# Nanobody design review: a Dyella HMA domain-containing protein

Target, an HMA domain-containing protein from Dyella: MRLYTRVLIAAKPETYSQAETDELRSTIASAPGIEEIASVSKHFKGGYDVVVQLTEDSVESFLGFLWKAGYRSAI

Starting nanobody, numbered sequentially: QVQLQESGGGLVQAGGSLRLSCAASGSTSGIKAMGWYRQAPGKEREFVATIFRSGIAFYADSVKGRFTISRDNAKNTVYLQMNSLKPEDTAVYYCAVSRRYTTLLEEDVDYWGQGTQVTVSS

The predicted pose of the binder on its target:
């Protein structure tokens, strides 16, 4: 049931500040089903490339949580 | 490998309702996200709503509270119930599906329907 999965999170180019990254980490840490944030890095085409550990059953609800927090995302 | 068949469009007076349907056929077992976009004449195509297999759904702000997306996983069909329609809802509505878990970023859409016209008269 546990997965390490890559999540692509869309962001505007000007949103790469440390404050934005800290806010993203905090948001992800509060999401249901997240057991670990393994990495958060800037994607070279824009946005964030995030690796998290979550349960398989939590994937859809996690992306729903990100949406409500203002993040468009895909796995 | 996936074919999308849209139906339910038409002409309706402002304040009225329509229900759009989009049935997916072919290699449908891998479809994760289903949804709707729309394009009015002279405008860019815009996101309307998307839904995951679990029923978790997302809406554009312009339609939230008036439109409801749903899906029947057994029929691989997605629906859009459009209530309290306004003239600005006039557009061609496109069914969209993705094999990825996505909140339906346009770049992640794998298959598009041919579109169904919705016209809301004042």
């Amino acid at each position: 049931m546990r997965l390490y999965t890559r999540v692509l999170i869309a962001a505007k180019p000007e949103t790469y500040s440390q404050a934005e990254t800290d806010e993203l980490r905090s948001t992800i840490a509060s999401a249901p089903g997240i057991e670990e944030i393994a990495s958060v890095s800037k994607h070279f085409k824009g946005g964030y490339d995030v690796v998290v550990q979550l349960t398989e059953d939590s994937v859809e609800s996690f992306l729903g949580f990100l949406w409500k927090a203002g993040y468009r995302s895909a796995i | 490998q996936v074919q999308l068949q849209e139906s339910g469009g038409g002409l309706v007076q402002a304040g009225g309702s329509l229900r759009l349907s989009c049935a997916a056929s072919g290699s449908t077992s891998g479809i994760k996200a289903m949804g709707w976009y729309r394009q009015a004449p002279g405008k860019e195509r815009e996101f309307v709503a998307t839904i995951f297999r679990s029923g978790i759904a997302f809406y554009a702000d312009s339609v939230k509270g008036r439109f409801t997306i749903s899906r029947d996983n057994a029929k691989n069909t997605v629906y859009l119930q459009m209530n309290s329609l306004k003239p600005e809802d006039t557009a061609v509505y496109y069914c969209a599906v993705s094999r990825r878990y996505t909140t339906l970023l346009e770049e992640d859409v794998d298959y598009w329907g041919q579109g169904t016209q919705v016209t809301v008269s004042s």

All structures and outcomes here were computed, with each effect reflecting a model's assessment of the interface rather than a measurement.

## Step 1: positions 56 and 101

The binder received valine in place of both Ile56 (CDR2) and Tyr101 (CDR3). Ile56 had touched the target's Glu60 and Ser61; Tyr101 had touched Val59 and Glu60 and bonded backbone to backbone with Ile75. The pair was a predicted downgrade to binding. No reliable pose emerged, and either smaller side chain may have covered too little surface.

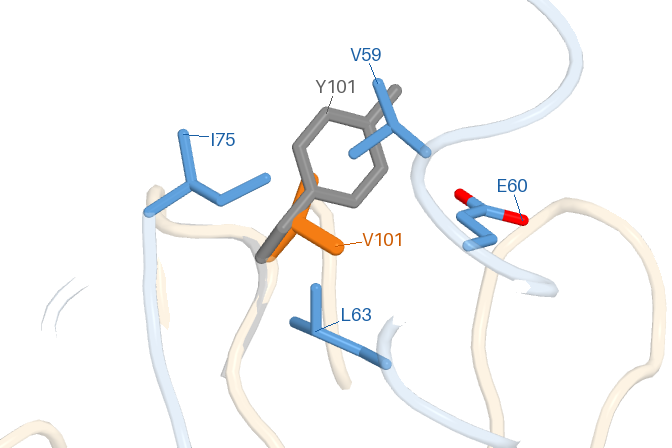
Valine in place of Tyr101 near Val59, Glu60 and Ile75, with the old side chain gray, the new one orange and target residues blue. Throughout, dashed lines are the polar contacts of just the one model drawn; some don't hold up in repeat predictions, and the text doesn't count them.

## Step 2: position 105

Isoleucine went in place of CDR3's Leu105, which had rested against the target's Arg72. Predicted binding regressed from the starting design. The pose became uncertain, perhaps because branching next to the backbone suited this spot poorly.

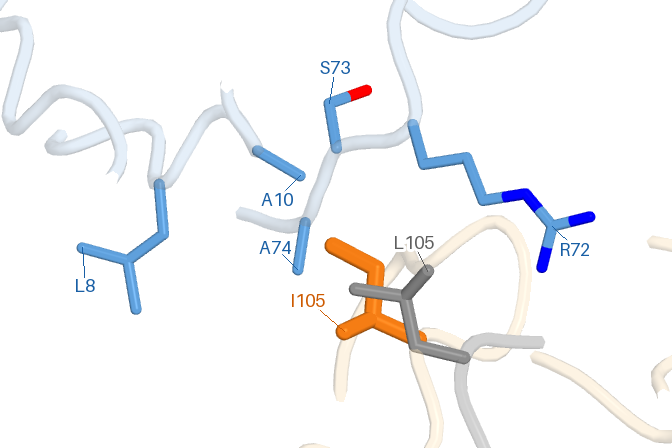
Isoleucine in place of Leu105, near the target's Arg72, Ser73 and Ala74.

## Step 3: positions 52 and 54

CDR2 took methionine in place of Phe52 and aspartate in place of Ser54. Phe52 had covered the target's Glu60 and Leu63, while Ser54 had hydrogen-bonded to Glu60. The model indicated greatly impaired binding and could not place the binder reliably. Charge repulsion from Glu60 and loss of the ring were both plausible causes.

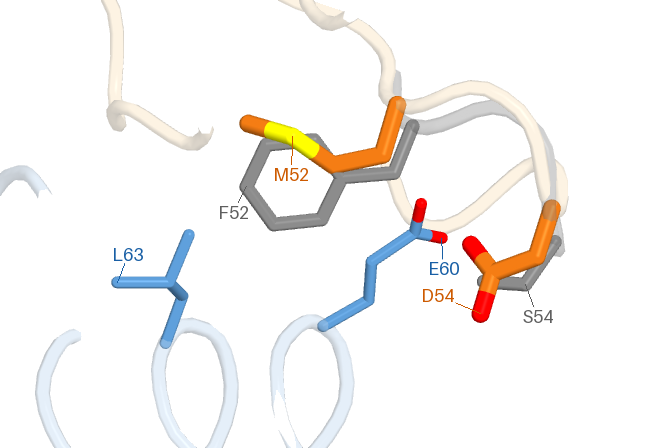
Methionine in place of Phe52 and aspartate in place of Ser54, near the target's Glu60 and Leu63.

## Step 4: position 103

Glutamate went in place of CDR3's Thr103, which had touched the target's Trp67 and hydrogen-bonded to the backbone of Ser73. This reduced predicted binding and left the docking unresolved. A longer, charged side chain probably could not mimic threonine's short hydroxyl.

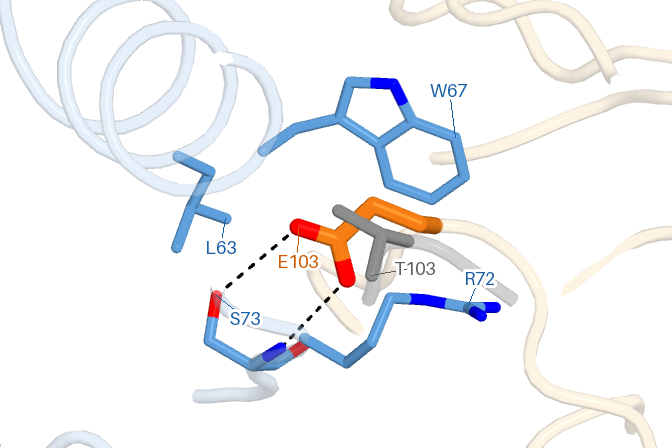
Glutamate in place of Thr103, near the target's Trp67 and Ser73.

## Step 5: positions 100 and 105

CDR3 received asparagine in place of Arg100 and valine in place of Leu105. Arg100 had only grazed the target's Leu8, Ala74 and Ile75; Leu105 had contacted Arg72. Predicted affinity fell sharply, with no dependable pose. Valine shared the branching tried in step 2, but either change could have contributed.

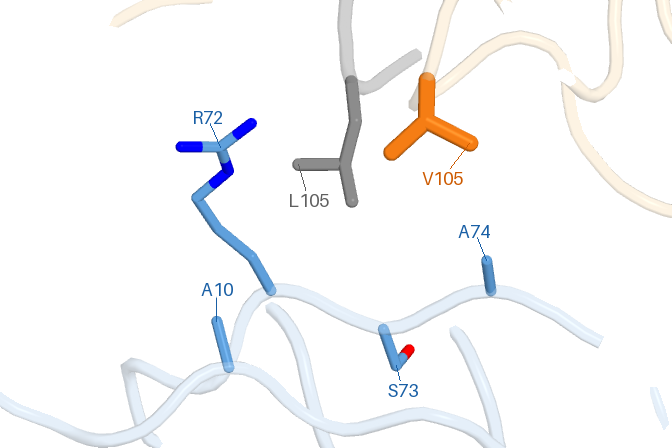
Valine in place of Leu105, near the target's Arg72, Ser73 and Ala74.

## Step 6: position 101

Aspartate went in place of Tyr101, which had lain against the target's Val59 and Glu60. This binder was predicted to bind more weakly than the current lead, still the starting design. Its placement was uncertain; an acid beside Glu60 was probably unfavorable.

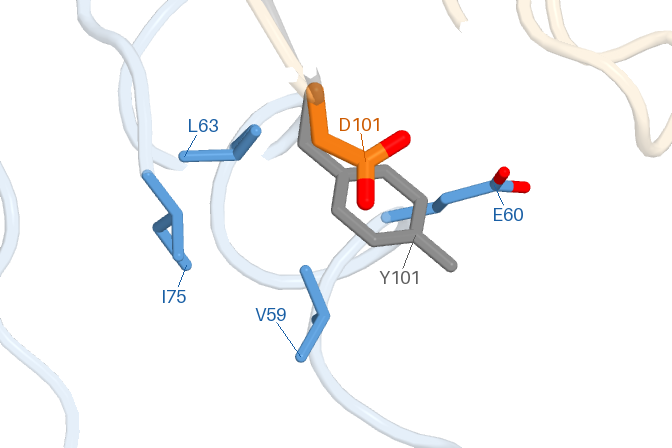
Aspartate in place of Tyr101, near the target's Val59, Glu60 and Ile75.

## Step 7: position 50

Leucine went in place of CDR2's Thr50, which had no consistent target contact. It was a predicted upgrade and became the current lead. Leu50 made no lasting contact either, but the binder's Arg100 gained a hydrogen bond to the target's Ile75 backbone. The effect may have been indirect, through support of the binding loops.

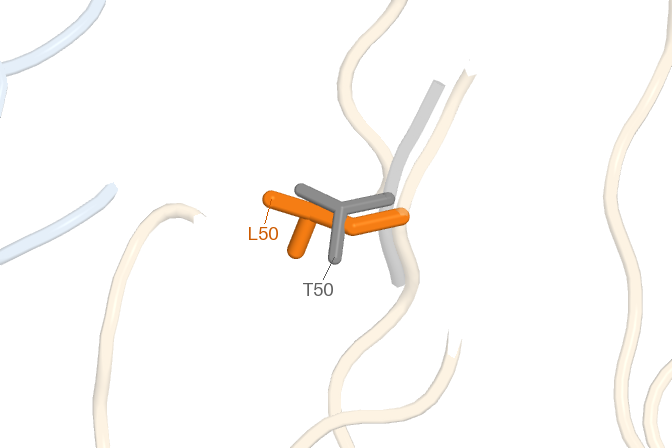
Leucine in place of Thr50, with no target residue close enough to draw.

## Step 8: positions 101 and 105

This step combined arginine in place of Tyr101 with isoleucine in place of Leu105, whose target partners had been Val59, Glu60 and Ile75, and Arg72, respectively. Modelled binding regressed from the current lead. Arg101 kept tyrosine's contacts and added a salt bridge to the target's Glu56, while Ile105 lost Arg72. That loss may have outweighed the new charge pair.

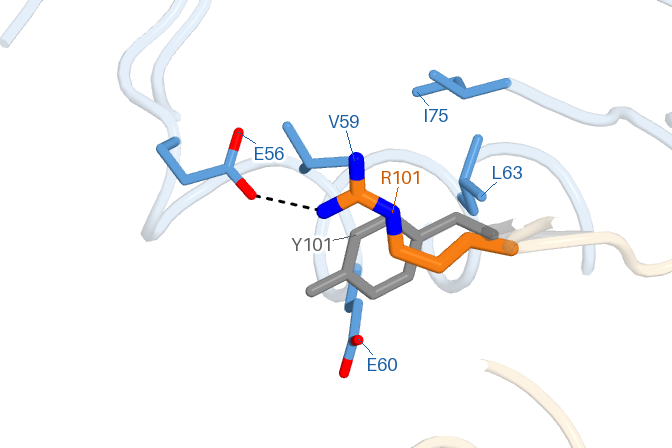
Arginine in place of Tyr101, near the target's Glu56, Val59, Glu60 and Ile75.

## Step 9: positions 105 and 109

Isoleucine went in place of both Leu105, the partner of the target's Arg72, and Val109, a CDR3 residue without regular target contact. The model gave essentially unaltered binding, so the current lead stayed. Neither isoleucine engaged the target, but the binder's Tyr101 gained a hydrogen bond to Glu60 and contact with Leu63, and its Leu104 reached Ala10. These gains may have offset losing Arg72.

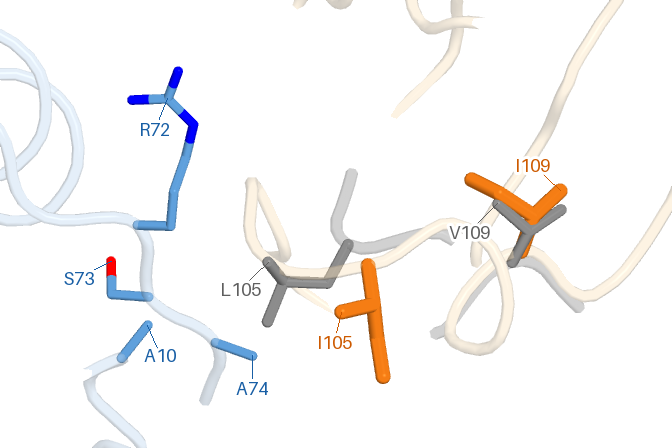
Isoleucine in place of Leu105 and Val109, with the target's Ala10 and Arg72.

## Step 10: positions 58 and 101

The changes were alanine in place of CDR2's Phe58, which had covered the target's Gly64 and Trp67, and arginine in place of Tyr101, beside Val59, Glu60 and Ile75. Together they boosted predicted binding and became the current lead.

The pose shifted. Ala58 kept only Trp67, and Arg101 lay against Ile75 without the earlier salt bridge. The binder's Leu50 now reached Trp67, its framework Phe47 reached Arg72, and its Thr102 moved from Ala74 to Val59. Arg100 lost its bond to Ile75, and Thr103 left Trp67. Removing the bulky ring may have permitted this reseating, though neither change was isolated.

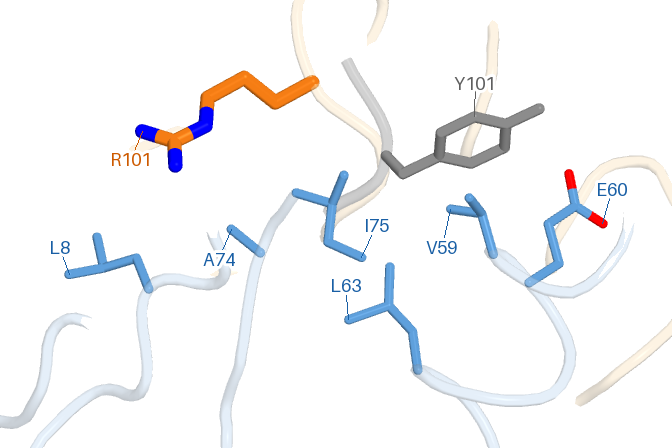
Arginine in place of Tyr101, near the target's Val59, Ala74 and Ile75.

## Step 11: positions 52 and 105

The binder took leucine in place of Phe52 and tyrosine in place of Leu105. Phe52 had still covered the target's Glu60 and Leu63, and Leu105 now touched Trp67, Arg72, Ser73 and Ala74. Expected affinity dropped steeply, and no trustworthy pose remained. Leucine may have underfilled one site, or tyrosine crowded the other.

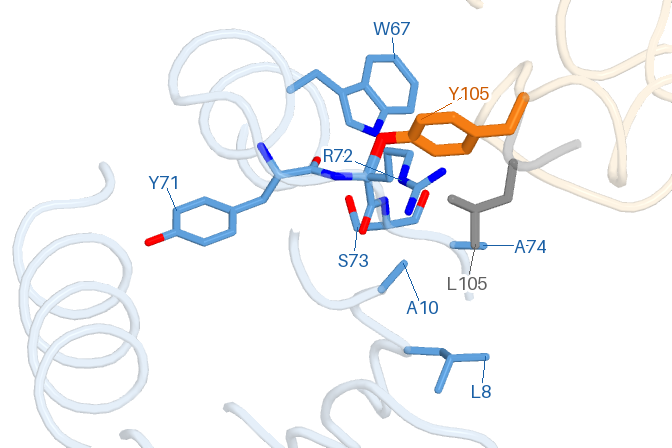
Tyrosine in place of Leu105, near the target's Trp67, Arg72, Ser73 and Ala74.

## Step 12: positions 52 and 102

Lysine went in place of Phe52, against the target's Glu60 and Leu63, and methionine in place of CDR3's Thr102, which had touched Val59 and Leu63 and now held the backbone bond with Ile75. This binder was predicted to bind far more weakly than the current lead. Its docking was unclear. Either change could have disrupted the nonpolar fit around Leu63.

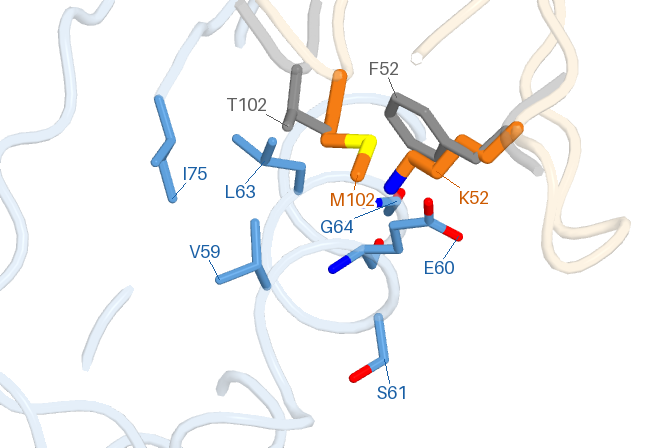
Methionine in place of Thr102 and lysine in place of Phe52, overlaid on the earlier pose near the target's Val59, Glu60 and Leu63.

## Step 13: position 103

Isoleucine went in place of Thr103, which had hydrogen-bonded to the target's Ser73 backbone and touched Ala74. It was a large predicted downgrade, without a credible pose. Isoleucine kept the branching but added bulk and removed the hydroxyl, suggesting, with step 4, a need for a small hydrogen-bond donor.

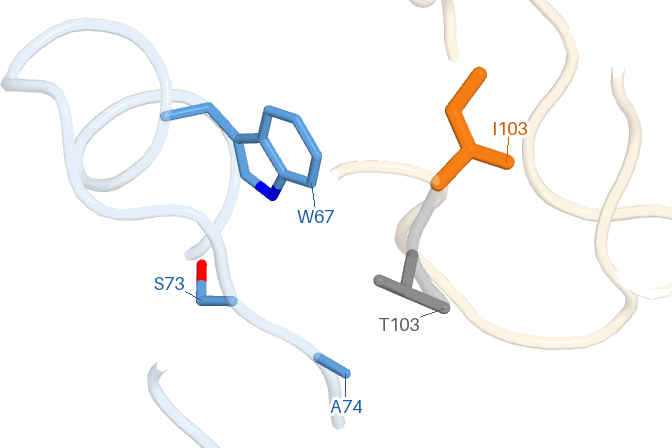
Isoleucine in place of Thr103, overlaid on the earlier pose near the target's Trp67, Ser73 and Ala74.

## Step 14: positions 50 and 101

Two starting residues returned: threonine in place of Leu50, which had touched the target's Trp67, and tyrosine in place of Arg101, which had touched Ile75. Predicted binding fell far below the current lead, and the pose was unresolved. Only Ala58 now differed from the start, so it apparently needed Leu50, Arg101 or both.

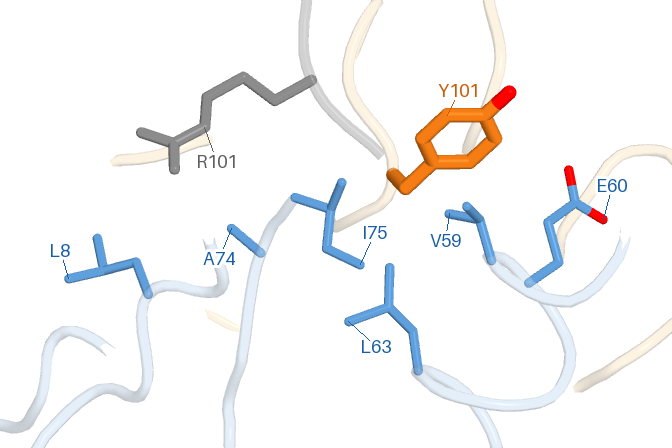
Tyrosine in place of Arg101, overlaid on the earlier pose near the target's Ala74 and Ile75.

## Step 15: position 56

Proline went in place of Ile56, which had contacted the target's Glu60 and Ser61. The model indicated severely impaired binding and settled on no firm placement. Proline's shorter reach or rigid backbone may have disturbed CDR2's hold on this helix.

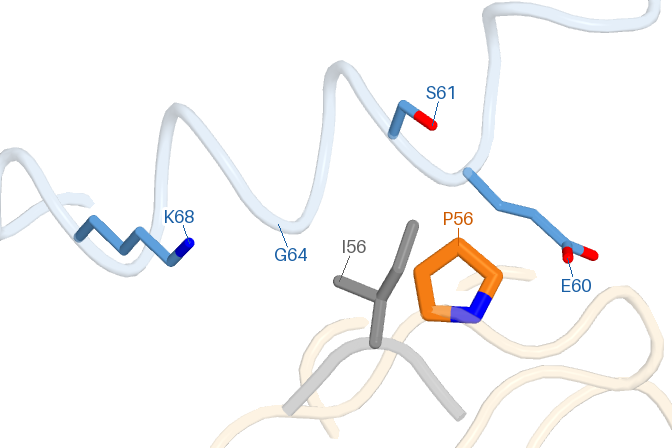
Proline in place of Ile56, near the target's Glu60 and Ser61.

## Step 16: positions 99 and 109

CDR3 received leucine in place of Arg99 and isoleucine in place of Val109; neither old residue had consistently touched the target. The pair raised predicted binding and became the current lead. Neither new residue made lasting contact, so contacts did not explain the gain, and credit could not be divided.

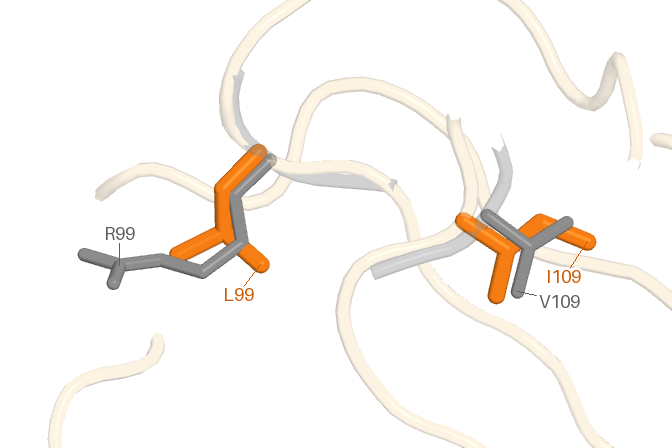
Leucine in place of Arg99 and isoleucine in place of Val109, with no target residue close enough to draw.

## What the predictions favored

The best design came from step 16, carrying Leu50, Ala58, Leu99, Arg101 and Ile109. It was predicted to bind far better than the start, with a confidently modelled interface.

Final sequence: QVQLQESGGGLVQAGGSLRLSCAASGSTSGIKAMGWYRQAPGKEREFVALIFRSGIAAYADSVKGRFTISRDNAKNTVYLQMNSLKPEDTAVYYCAVSLRRTTLLEEDIDYWGQGTQVTVSS

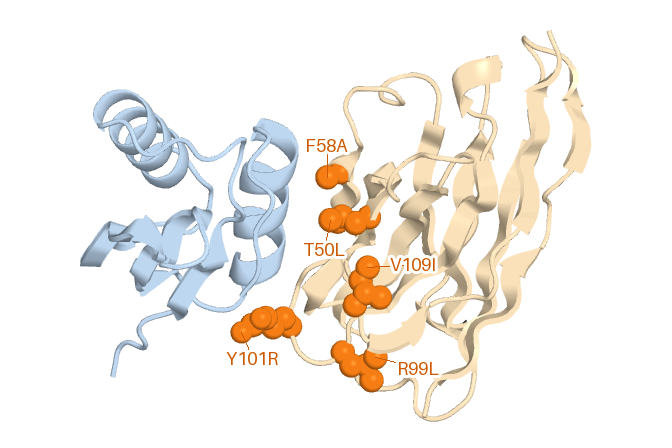
The final complex, with the target pale blue, the binder pale orange and the changed side chains as orange spheres.

Along the target's helix, the predictions favored an aromatic binder residue at 52 over Glu60 and Leu63, isoleucine at 56, and hydrogen bonds to Glu60 from Ser54 and the Arg53 backbone. The target's Trp67 suited nonpolar neighbors: the binder's Phe47, Leu50, Ala58 and Leu105.

Along the target's Arg72 to Ile75 loop, they favored small threonines at binder positions 102 and 103, bonding to the Ile75 and Ser73 backbones, and leucine at 105. Ala58 and Arg101 were favored together on a Leu50 background, as were Leu99 and Ile109 away from the interface.

The predictions argued against acids near the target's Glu60, proline at binder position 56, and glutamate or isoleucine at 103. Every variant replacing Phe52 fared far worse, though always alongside another change, and none replacing Leu105 improved predicted binding.